# Fitting a nanobody to holo-[acyl-carrier-protein] synthase

A lone tyrosine, set among arginines on a helical surface, marks this site on bacterial holo-[acyl-carrier-protein] synthase. The binder was a 121-residue nanobody. All structures and changes in binding described here were computed, and none was measured in the lab.

Target sequence: MIVGLGIDLAEVPRIRASMERYGERFLARIYTEAERRYCATKRYPEQNLAARFAAKEAAAKALGTGISRGVGWQDLEVQRTPGRPPQMVLHGRARVLADALGVARISLSVTHTDAYATAVVIFEGMAP

Starting nanobody: QVQLVESGGGLVQAGDSLRLSCAASGLTFSLSELGWFRQAPGREREFVASILNEGTTFYGTDSVKGRFAISRDNAKNTMYLQMNSLKPEDTAVYYCAAIGLTDVDLDFSYWGQGTQVTVSS

The two are predicted to dock like this:
């Protein structure tokens, strides 16, 4: 049973502009250290960062909170294992809320172009 | 309405310590980035330090790094600046500042009235 769903679209140039203007303050506010390390290895770091931004927003929508009520950006981590699709991992308050909703499985899909990144997050509970 | 109120300024001698406090109301403190700025007479406002909601800190110049420590107490909606080994060049009005709930625009948009710190030689 689906207990939450979120979608988001992020503009890559907007992410790039914030990286250029604010540097480490922007990156540390939004991304975990692991996410920053992973994206820094990519040919197009901005596209990968925008995809993670969209994934975090989508996960927050799936929780029903947005980035509010104790749910921070770094509580919504995108993890990547080589050879496997990206995964949404919840920490802190986001994890507590997901557990309270009965979330048993989290699905994440992302895609991007040079201009946009989009993400979908689905929370599933136990089968009926 | 957001309000930021600084306290703890005063006149001290070189080498002394001071602790500034910033009491905040009207914003989601636990999700906000908070910062300290200072402005000496005839100079532009200068970034001193900031602290993210999760506790990561940033410091402006090398002259403050290692001497000043920013911290926050989310339960009291209060931010602090511990200033050690004060020098006459630290003399300024110190401002508390905050960023609201924003995603990509990290310009400080909320400001206190400032507290005077004067360091005599």
């Amino acid at each position: 049973m689906i207990v939450g769903l979120g979608i988001d679209l992020a503009e890559v140039p907007r992410i790039r502009a914030s990286m250029e203007r604010y540097g480490e303050r922007f990156l540390a506010r939004i991304y975990t250290e692991a996410e920053r390390r992973y994206c820094a290895t990519k040919r197009y770091p901005e596209q990968n960062l925008a995809a993670r931004f969209a994934a975090k927003e989508a996960a927050a929508k799936a929780l029903g909170t947005g980035i509010s009520r104790g749910v921070g950006w770094q509580d919504l981590e995108v993890q990547r294992t080589p050879g496997r699709p990206p995964q949404m991992v919840l920490h802190g308050r986001a994890r507590v809320l997901a557990d309270a909703l009965g979330v048993a499985r989290i699905s994440l899909s992302v895609t991007h172009t040079d201009a946009y990144a989009t993400a979908v997050v689905i929370f599933e509970g136990m089968a009926p | 309405q957001v309000q930021l109120v600084e306290s703890g300024g005063g006149l001290v001698q070189a080498g002394d310590s001071l602790r500034l406090s910033c009491a905040a109301s009207g914003l989601t403190f636990s999700l906000s980035e908070l910062g300290w700025f200072r402005q000496a007479p005839g100079r532009e406002r200068e970034f001193v330090a900031s602290i993210l909601n999760e506790g990561t800190t940033f410091y402006g110049t090398d002259s403050v790094k290692g001497r000043f420590a920013i911290s926050r107490d989310n339960a009291k909606n209060t931010m602090y600046l511990q200033m050690n080994s004060l020098k006459p060049e630290d003399t300024a009005v110190y401002y508390c500042a905050a960023i609201g709930l924003t995603d990509v625009d990290l310009d400080f948009s909320y400001w206190g009235q400032g507290t005077q710190v004067t360091v005599s030689s």

Numbering runs sequentially along each chain rather than by an antibody scheme. The target's tyrosine is Y22, and the nanobody initially met it with D105, L106 and D107, all in CDR3, the third of its binding loops. In CDR1, E33 formed a salt bridge with target R25, while L52 and F58 of CDR2 lay against the same helical stretch. Each round made replacements in the current lead, the best design up to that point.

## Round 1: F58G+D103N

Once F58G+D103N was made, the nanobody was predicted to grip more loosely than the current lead, and the pair was dropped. F58 had rested against target E24 and R25. D103 had formed a salt bridge with target R14 and touched F53 and W73, close to the like charge of E57. The variant could not be placed reliably, so losing the ring or the salt bridge is only a possible explanation.

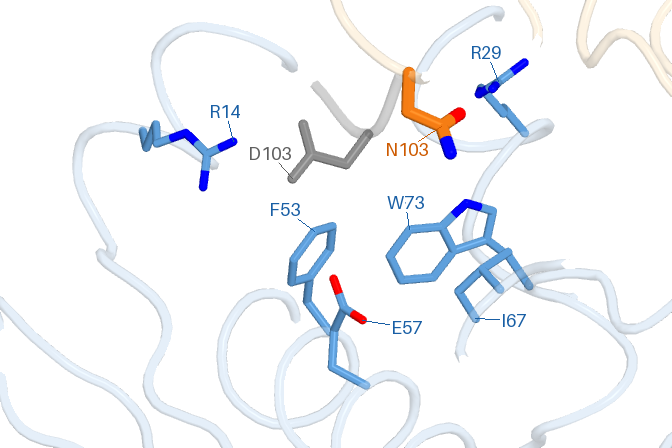
D103N is overlaid on the earlier pose near target R14, F53, E57 and W73, with the old side chain gray, the new one orange and target residues blue. The close-ups each come from a single predicted structure, whose polar contacts are dashed; the text counts only contacts that most of the models share.

## Round 2: F58W+D105M

For F58W+D105M, the computed verdict was a loss, and the current lead stayed. Tryptophan enlarged the ring beside target E24 and R25, while methionine removed the carboxylate from a residue hydrogen-bonded to target Y22. Either could have hurt, but no dependable pose emerged to show how.

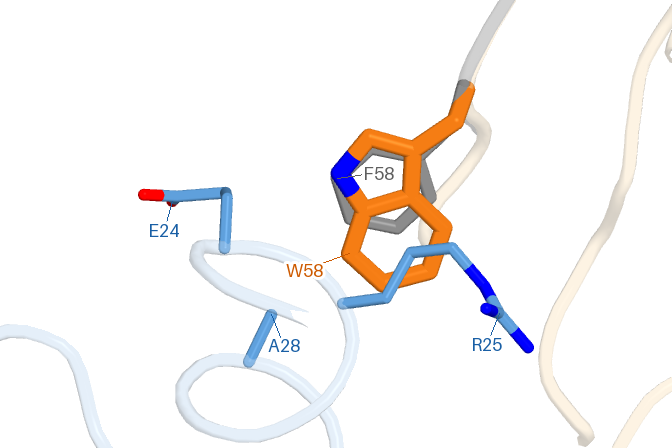
F58W is overlaid on the earlier pose beside target E24, R25 and A28.

## Round 3: L31I+S50R+L106V+D107I

Prediction placed L31I+S50R+L106V+D107I below the current lead, so none was kept. L31 had touched target S68 and G70, and L106 had nestled among target Y22, R25, F26 and R29. The new pose was uncertain. Valine may have been too short, isoleucine at 107 offered Y22 no polar side chain, and arginine at 50, in CDR2, may have repelled target R25.

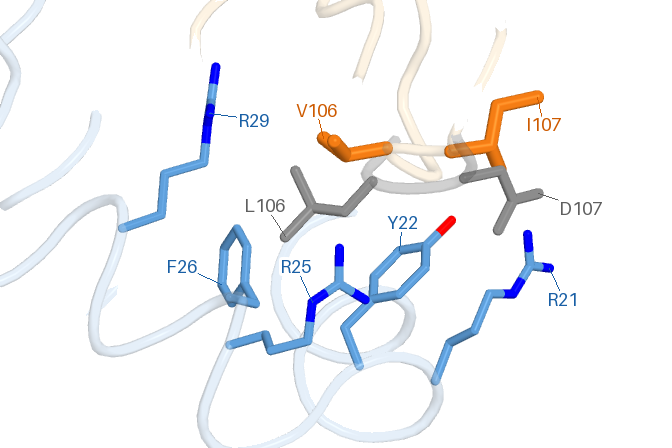
L106V and D107I are overlaid on the earlier pose with target R21, Y22, R25, F26 and R29.

## Round 4: L31Q+D103G+D105F+L106Y

With L31Q+D103G+D105F+L106Y in place, the expected grip was looser than the current lead's, and the set was discarded. CDR3 gave up two aspartates that had engaged target R14 and Y22, and a bulky ring replaced the closely surrounded L106. With four replacements and no trustworthy pose, the cause remained open.

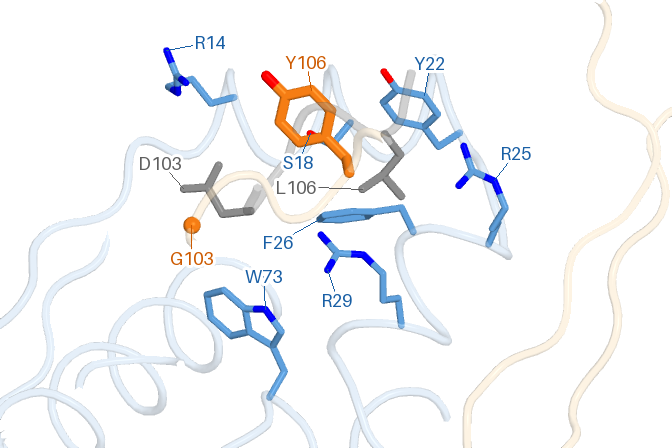
L106Y and D103G are shown with target R14, Y22, R25, F26, R29 and W73.

## Round 5: S50Y+D107Y

The modelled verdict on S50Y+D107Y was a loss, leaving the starting design in place. S50 had only grazed target R25, whereas D107 had both leaned on and hydrogen-bonded to target Y22. The variant found no convincing placement. Two large rings may have crowded the interface, and an acid was lost beside a basic surface.

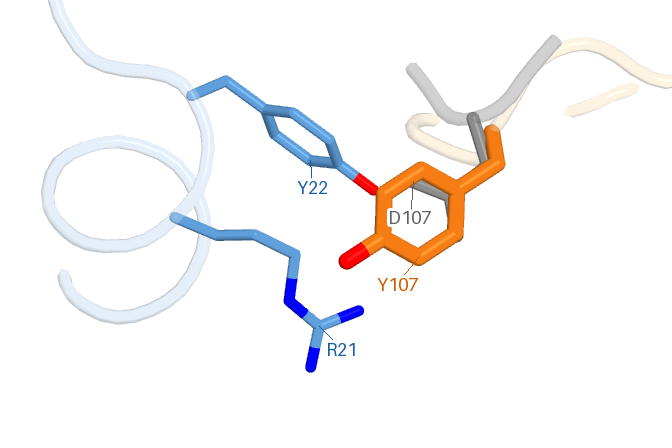
D107Y is overlaid on the earlier pose beside target R21 and Y22.

## Round 6: L31Y+I99V

Prediction put L31Y+I99V above the current lead, and both replacements were carried forward. Y31 kept leucine's contacts with target S68 and G70 and added hydrogen bonds to the backbone of R69, G70 and V71. Tyrosine can suit such a loop because its hydroxyl reaches exposed backbone groups. Position 99 in CDR3 still only brushed target R25, but binder F108 now settled against that arginine, so either replacement may have contributed.

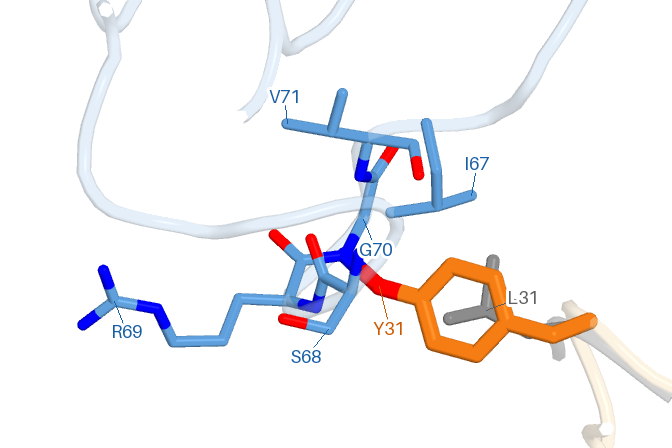
L31Y is shown beside the target segment from I67 to V71.

## Round 7: L52F+T102S

Once L52F+T102S was made, the nanobody was predicted to hold more tightly, and it became the current lead. L52 had touched target A28 and R29, while F52 lay against R29 alone; aromatic rings often pair well with arginine. S102 lost threonine's backbone hydrogen bond to R29.

Meanwhile, binder D103 switched its salt bridge from target R14 to R29 and gained a hydrogen bond to W73. Binder Y31 and V104 lost their packing with target G70 and F26, respectively. The benefit plausibly came from this reorganization around R29.

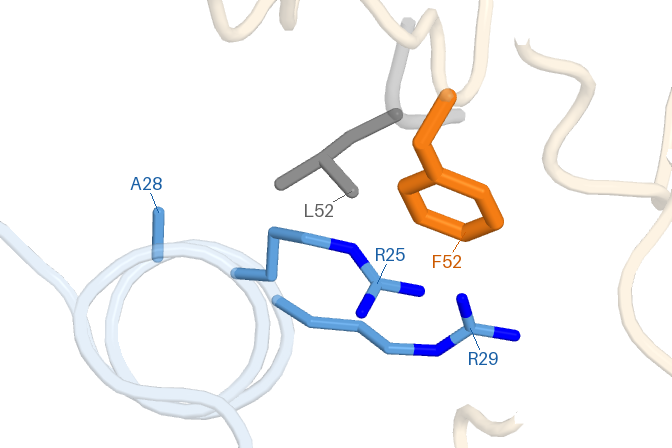
L52F is shown with target R25, A28 and R29.

## Round 8: S32Y+D105N

For S32Y+D105N, the computed verdict was neutral, and the pair was not adopted. Position 32 in CDR1 made no lasting target contact in either form. N105 preserved the hydrogen bond to target Y22, suggesting that this bond needed no charge. Elsewhere, gains and losses seemed to cancel: binder G100 and D103 gained backbone hydrogen bonds to target R29, and F52 reached target A28, but D103 lost its salt bridge and its contacts with target W73.

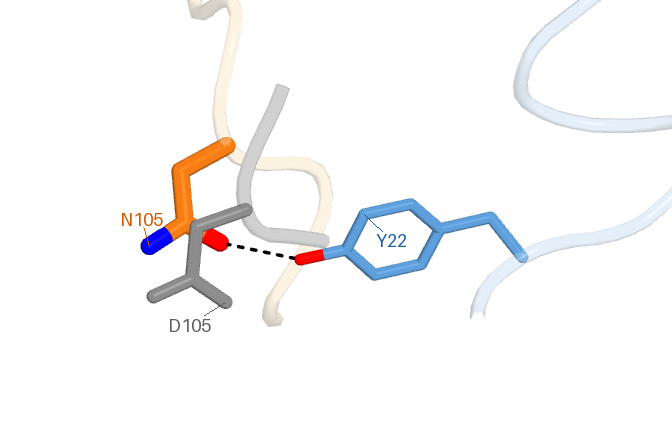
D105N is shown beside target Y22.

## Round 9: Y31D+E33D

Modelling placed Y31D+E33D far below the current lead, which was retained. Y31 by then only skimmed target R29, but E33 formed salt bridges with both R25 and R29. Aspartate keeps the charge with one carbon less, so it may have fallen short of them. No reliable pose supported that inference, and losing the tyrosine could also have mattered.

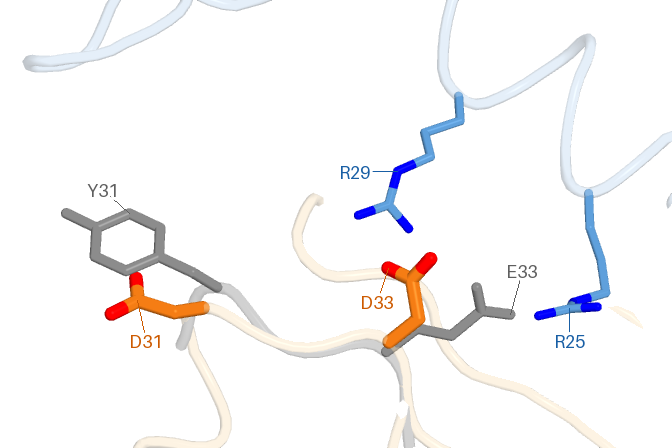
E33D and Y31D are overlaid on the earlier pose near target R25 and R29.

## Round 10: S32Y+D103S+D105N+S109T

With S32Y+D103S+D105N+S109T, the predicted grip was tighter than the current lead's, and all four were kept. S103 exchanged aspartate's salt bridge to target R29 and contacts with W73 for a backbone hydrogen bond to R29. Binder G100 also bonded to R29 through backbone, L101 packed against it, and F52 reached target A28. N105 still held target Y22, while positions 32 and 109 had no persistent contact.

Since S32Y+D105N alone had been neutral, the difference lay in adding D103S+S109T. A small serine may have let CDR3 settle around R29.

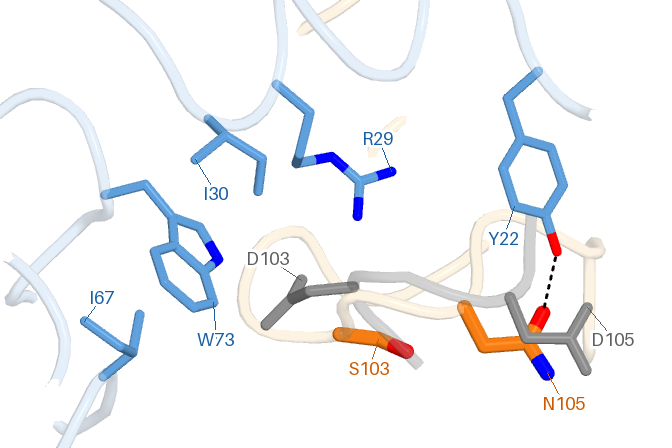
D103S and D105N are shown with target Y22, R29, I30, I67 and W73.

## Round 11: L34M+G100S

The computed verdict on L34M+G100S was a gain, and this variant became the current lead. Neither residue at 34, in CDR1, consistently touched the target, and S100 kept glycine's backbone hydrogen bond to target R29. Binder Y31 regained contact with target G70, but the contacts otherwise did little to explain the result.

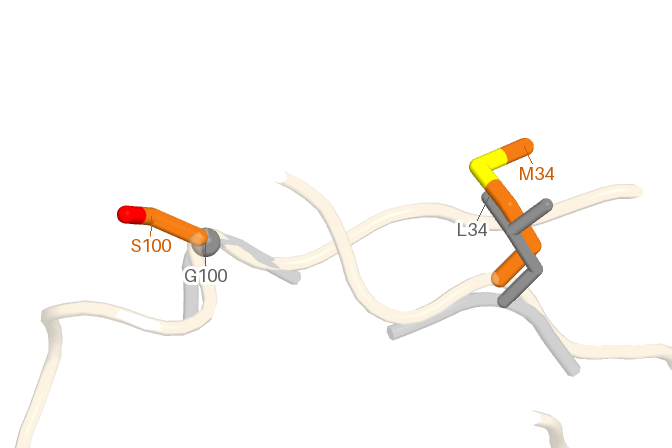
G100S and L34M are shown with no target residue close enough to draw.

## Round 12: L106F+D107T

Prediction ranked L106F+D107T far below the current lead, and neither was kept. F106 retained leucine's neighbours and reached target I30, but lost the backbone hydrogen bond to Y22. D107 had by then held a salt bridge to target R21 as well as its hydrogen bond to Y22; threonine made neither. Binder L101 also left target R29. Extra bulk apparently could not make up for the lost polar bonds.

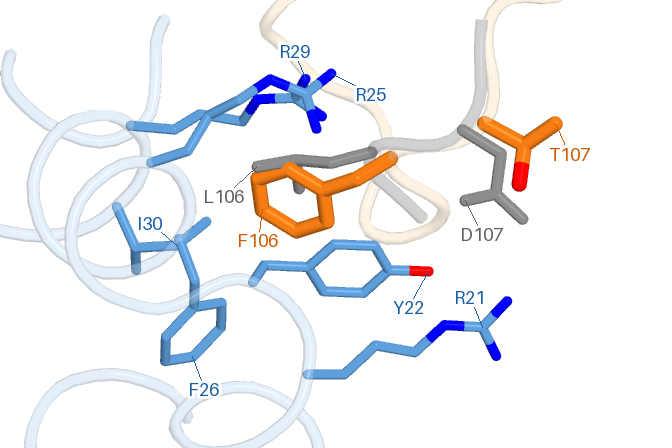
L106F and D107T are shown with target R21, Y22, R25, F26, R29 and I30.

## Round 13: F52P+S102D

Once F52P+S102D was made, the expected grip was far looser, and the current lead stood. Proline lost the ring's contacts with target A28 and R29. S102 had come to rest on target I67, with a backbone hydrogen bond to W73, whereas aspartate hardly reached I67. Binder Y31 also lost target R69 and G70. Proline may have distorted CDR2, and a charge may have been unwelcome beside the nonpolar I67.

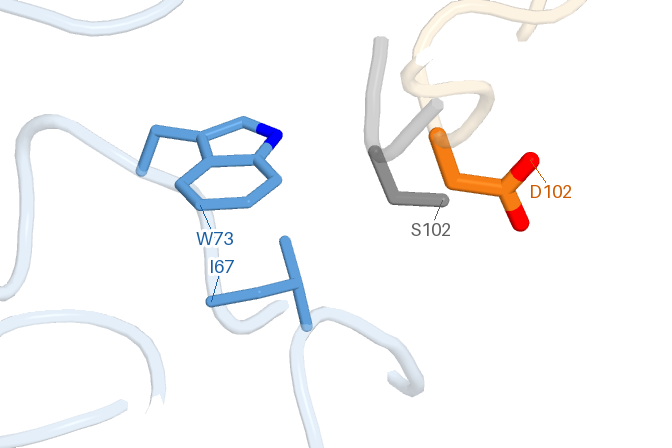
S102D is shown with target I67 and W73.

## Round 14: F58T+L106M

For F58T+L106M, the modelled verdict was a large loss, and the pair was dropped. F58 had spanned target E24, R25 and A28, but threonine covered only R25. M106 reproduced leucine's contacts, although binder L101 lost target R29 and S102 lost its bond to target W73. The missing ring was a plausible cause, but methionine may also have shifted CDR3.

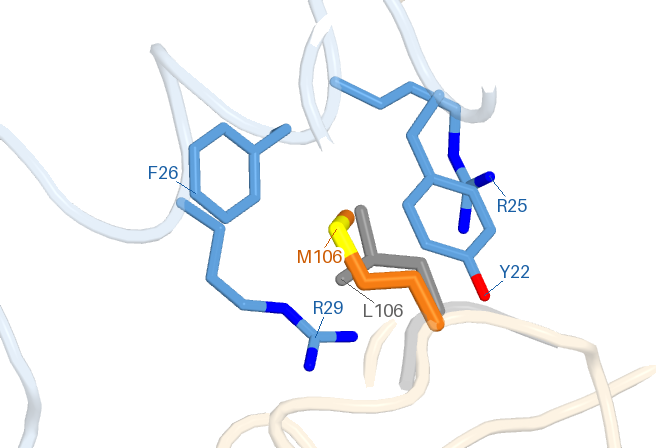
L106M is shown among target Y22, R25, F26 and R29.

## Round 15: F58Y+F108I

Modelling put F58Y+F108I far below the current lead, which stayed unchanged. Both phenylalanines had pressed against target R25, and the variant could not be positioned with confidence. The added hydroxyl may have fitted poorly near target E24, or isoleucine may have been a poor substitute for a flat ring against arginine.

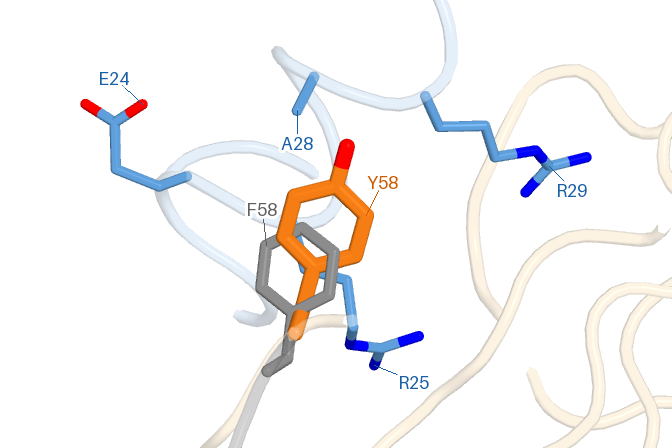
F58Y is overlaid on the earlier design's side chain near target E24, R25, A28 and R29.

## Round 16: S100G+L106I

With S100G+L106I, the nanobody was predicted to grip far more loosely than the current lead, and the pair was rejected. G100 kept the backbone hydrogen bond to target R29. I106 kept leucine's packing partners but lost the backbone bond to target Y22, and binder L101 slipped off R29. Branching next to the backbone may have disturbed the loop, though restoring a flexible glycine could have contributed.

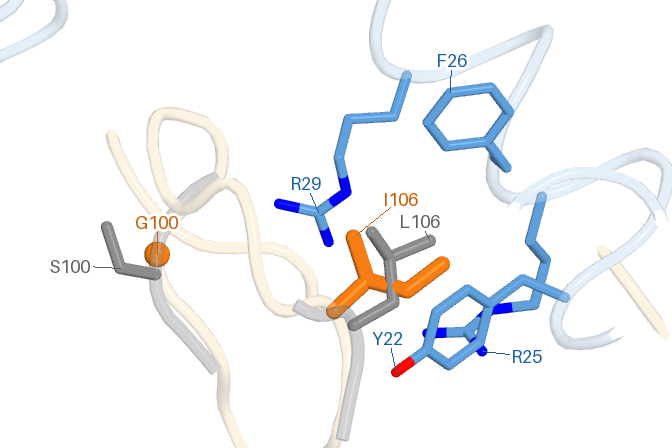
L106I and S100G are shown with target Y22, R25, F26 and R29.

## What the target wants from a binder

The best design came from round 11 and was predicted to bind far better than the start. It carried L31Y+S32Y+L34M+L52F+I99V+G100S+T102S+D103S+D105N+S109T.

Final nanobody: QVQLVESGGGLVQAGDSLRLSCAASGLTFSYYEMGWFRQAPGREREFVASIFNEGTTFYGTDSVKGRFAISRDNAKNTMYLQMNSLKPEDTAVYYCAAVSLSSVNLDFTYWGQGTQVTVSS

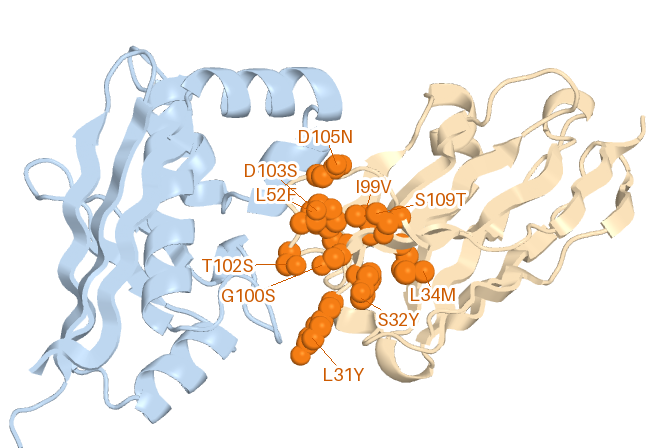
The final complex is shown with the target pale blue, the binder pale orange and side chains that differ from the start as orange spheres.

The predictions favored a binder that surrounded target Y22, R25 and R29. In the confidently modelled final interface, binder L106 touched all three, along with target F26. Glutamate at 33 bridged both arginines, and phenylalanines at 52, 58 and 108 lay against them. Aspartate at 107 engaged target R21 and Y22, while a neutral hydrogen-bonding side chain sufficed at 105.

The favored CDR3 had small serines at 100, 102 and 103, with backbone hydrogen bonds to target R29 and W73. Nonpolar L101 rested on R29, and V104 on target F53 and W73. Tyrosine at 31 met the target loop at R69 and G70.

The predictions argued against replacing L106, F58 or D107, shortening E33, or putting bulk at 50 or proline at 52, although each was tested only alongside other replacements. Nor did they favor simply adding acid to face this arginine-rich site: both variants with an extra aspartate fared far worse, and the best design had shed two. They favored acids that reached particular arginines, supported by aromatic packing and backbone hydrogen bonds.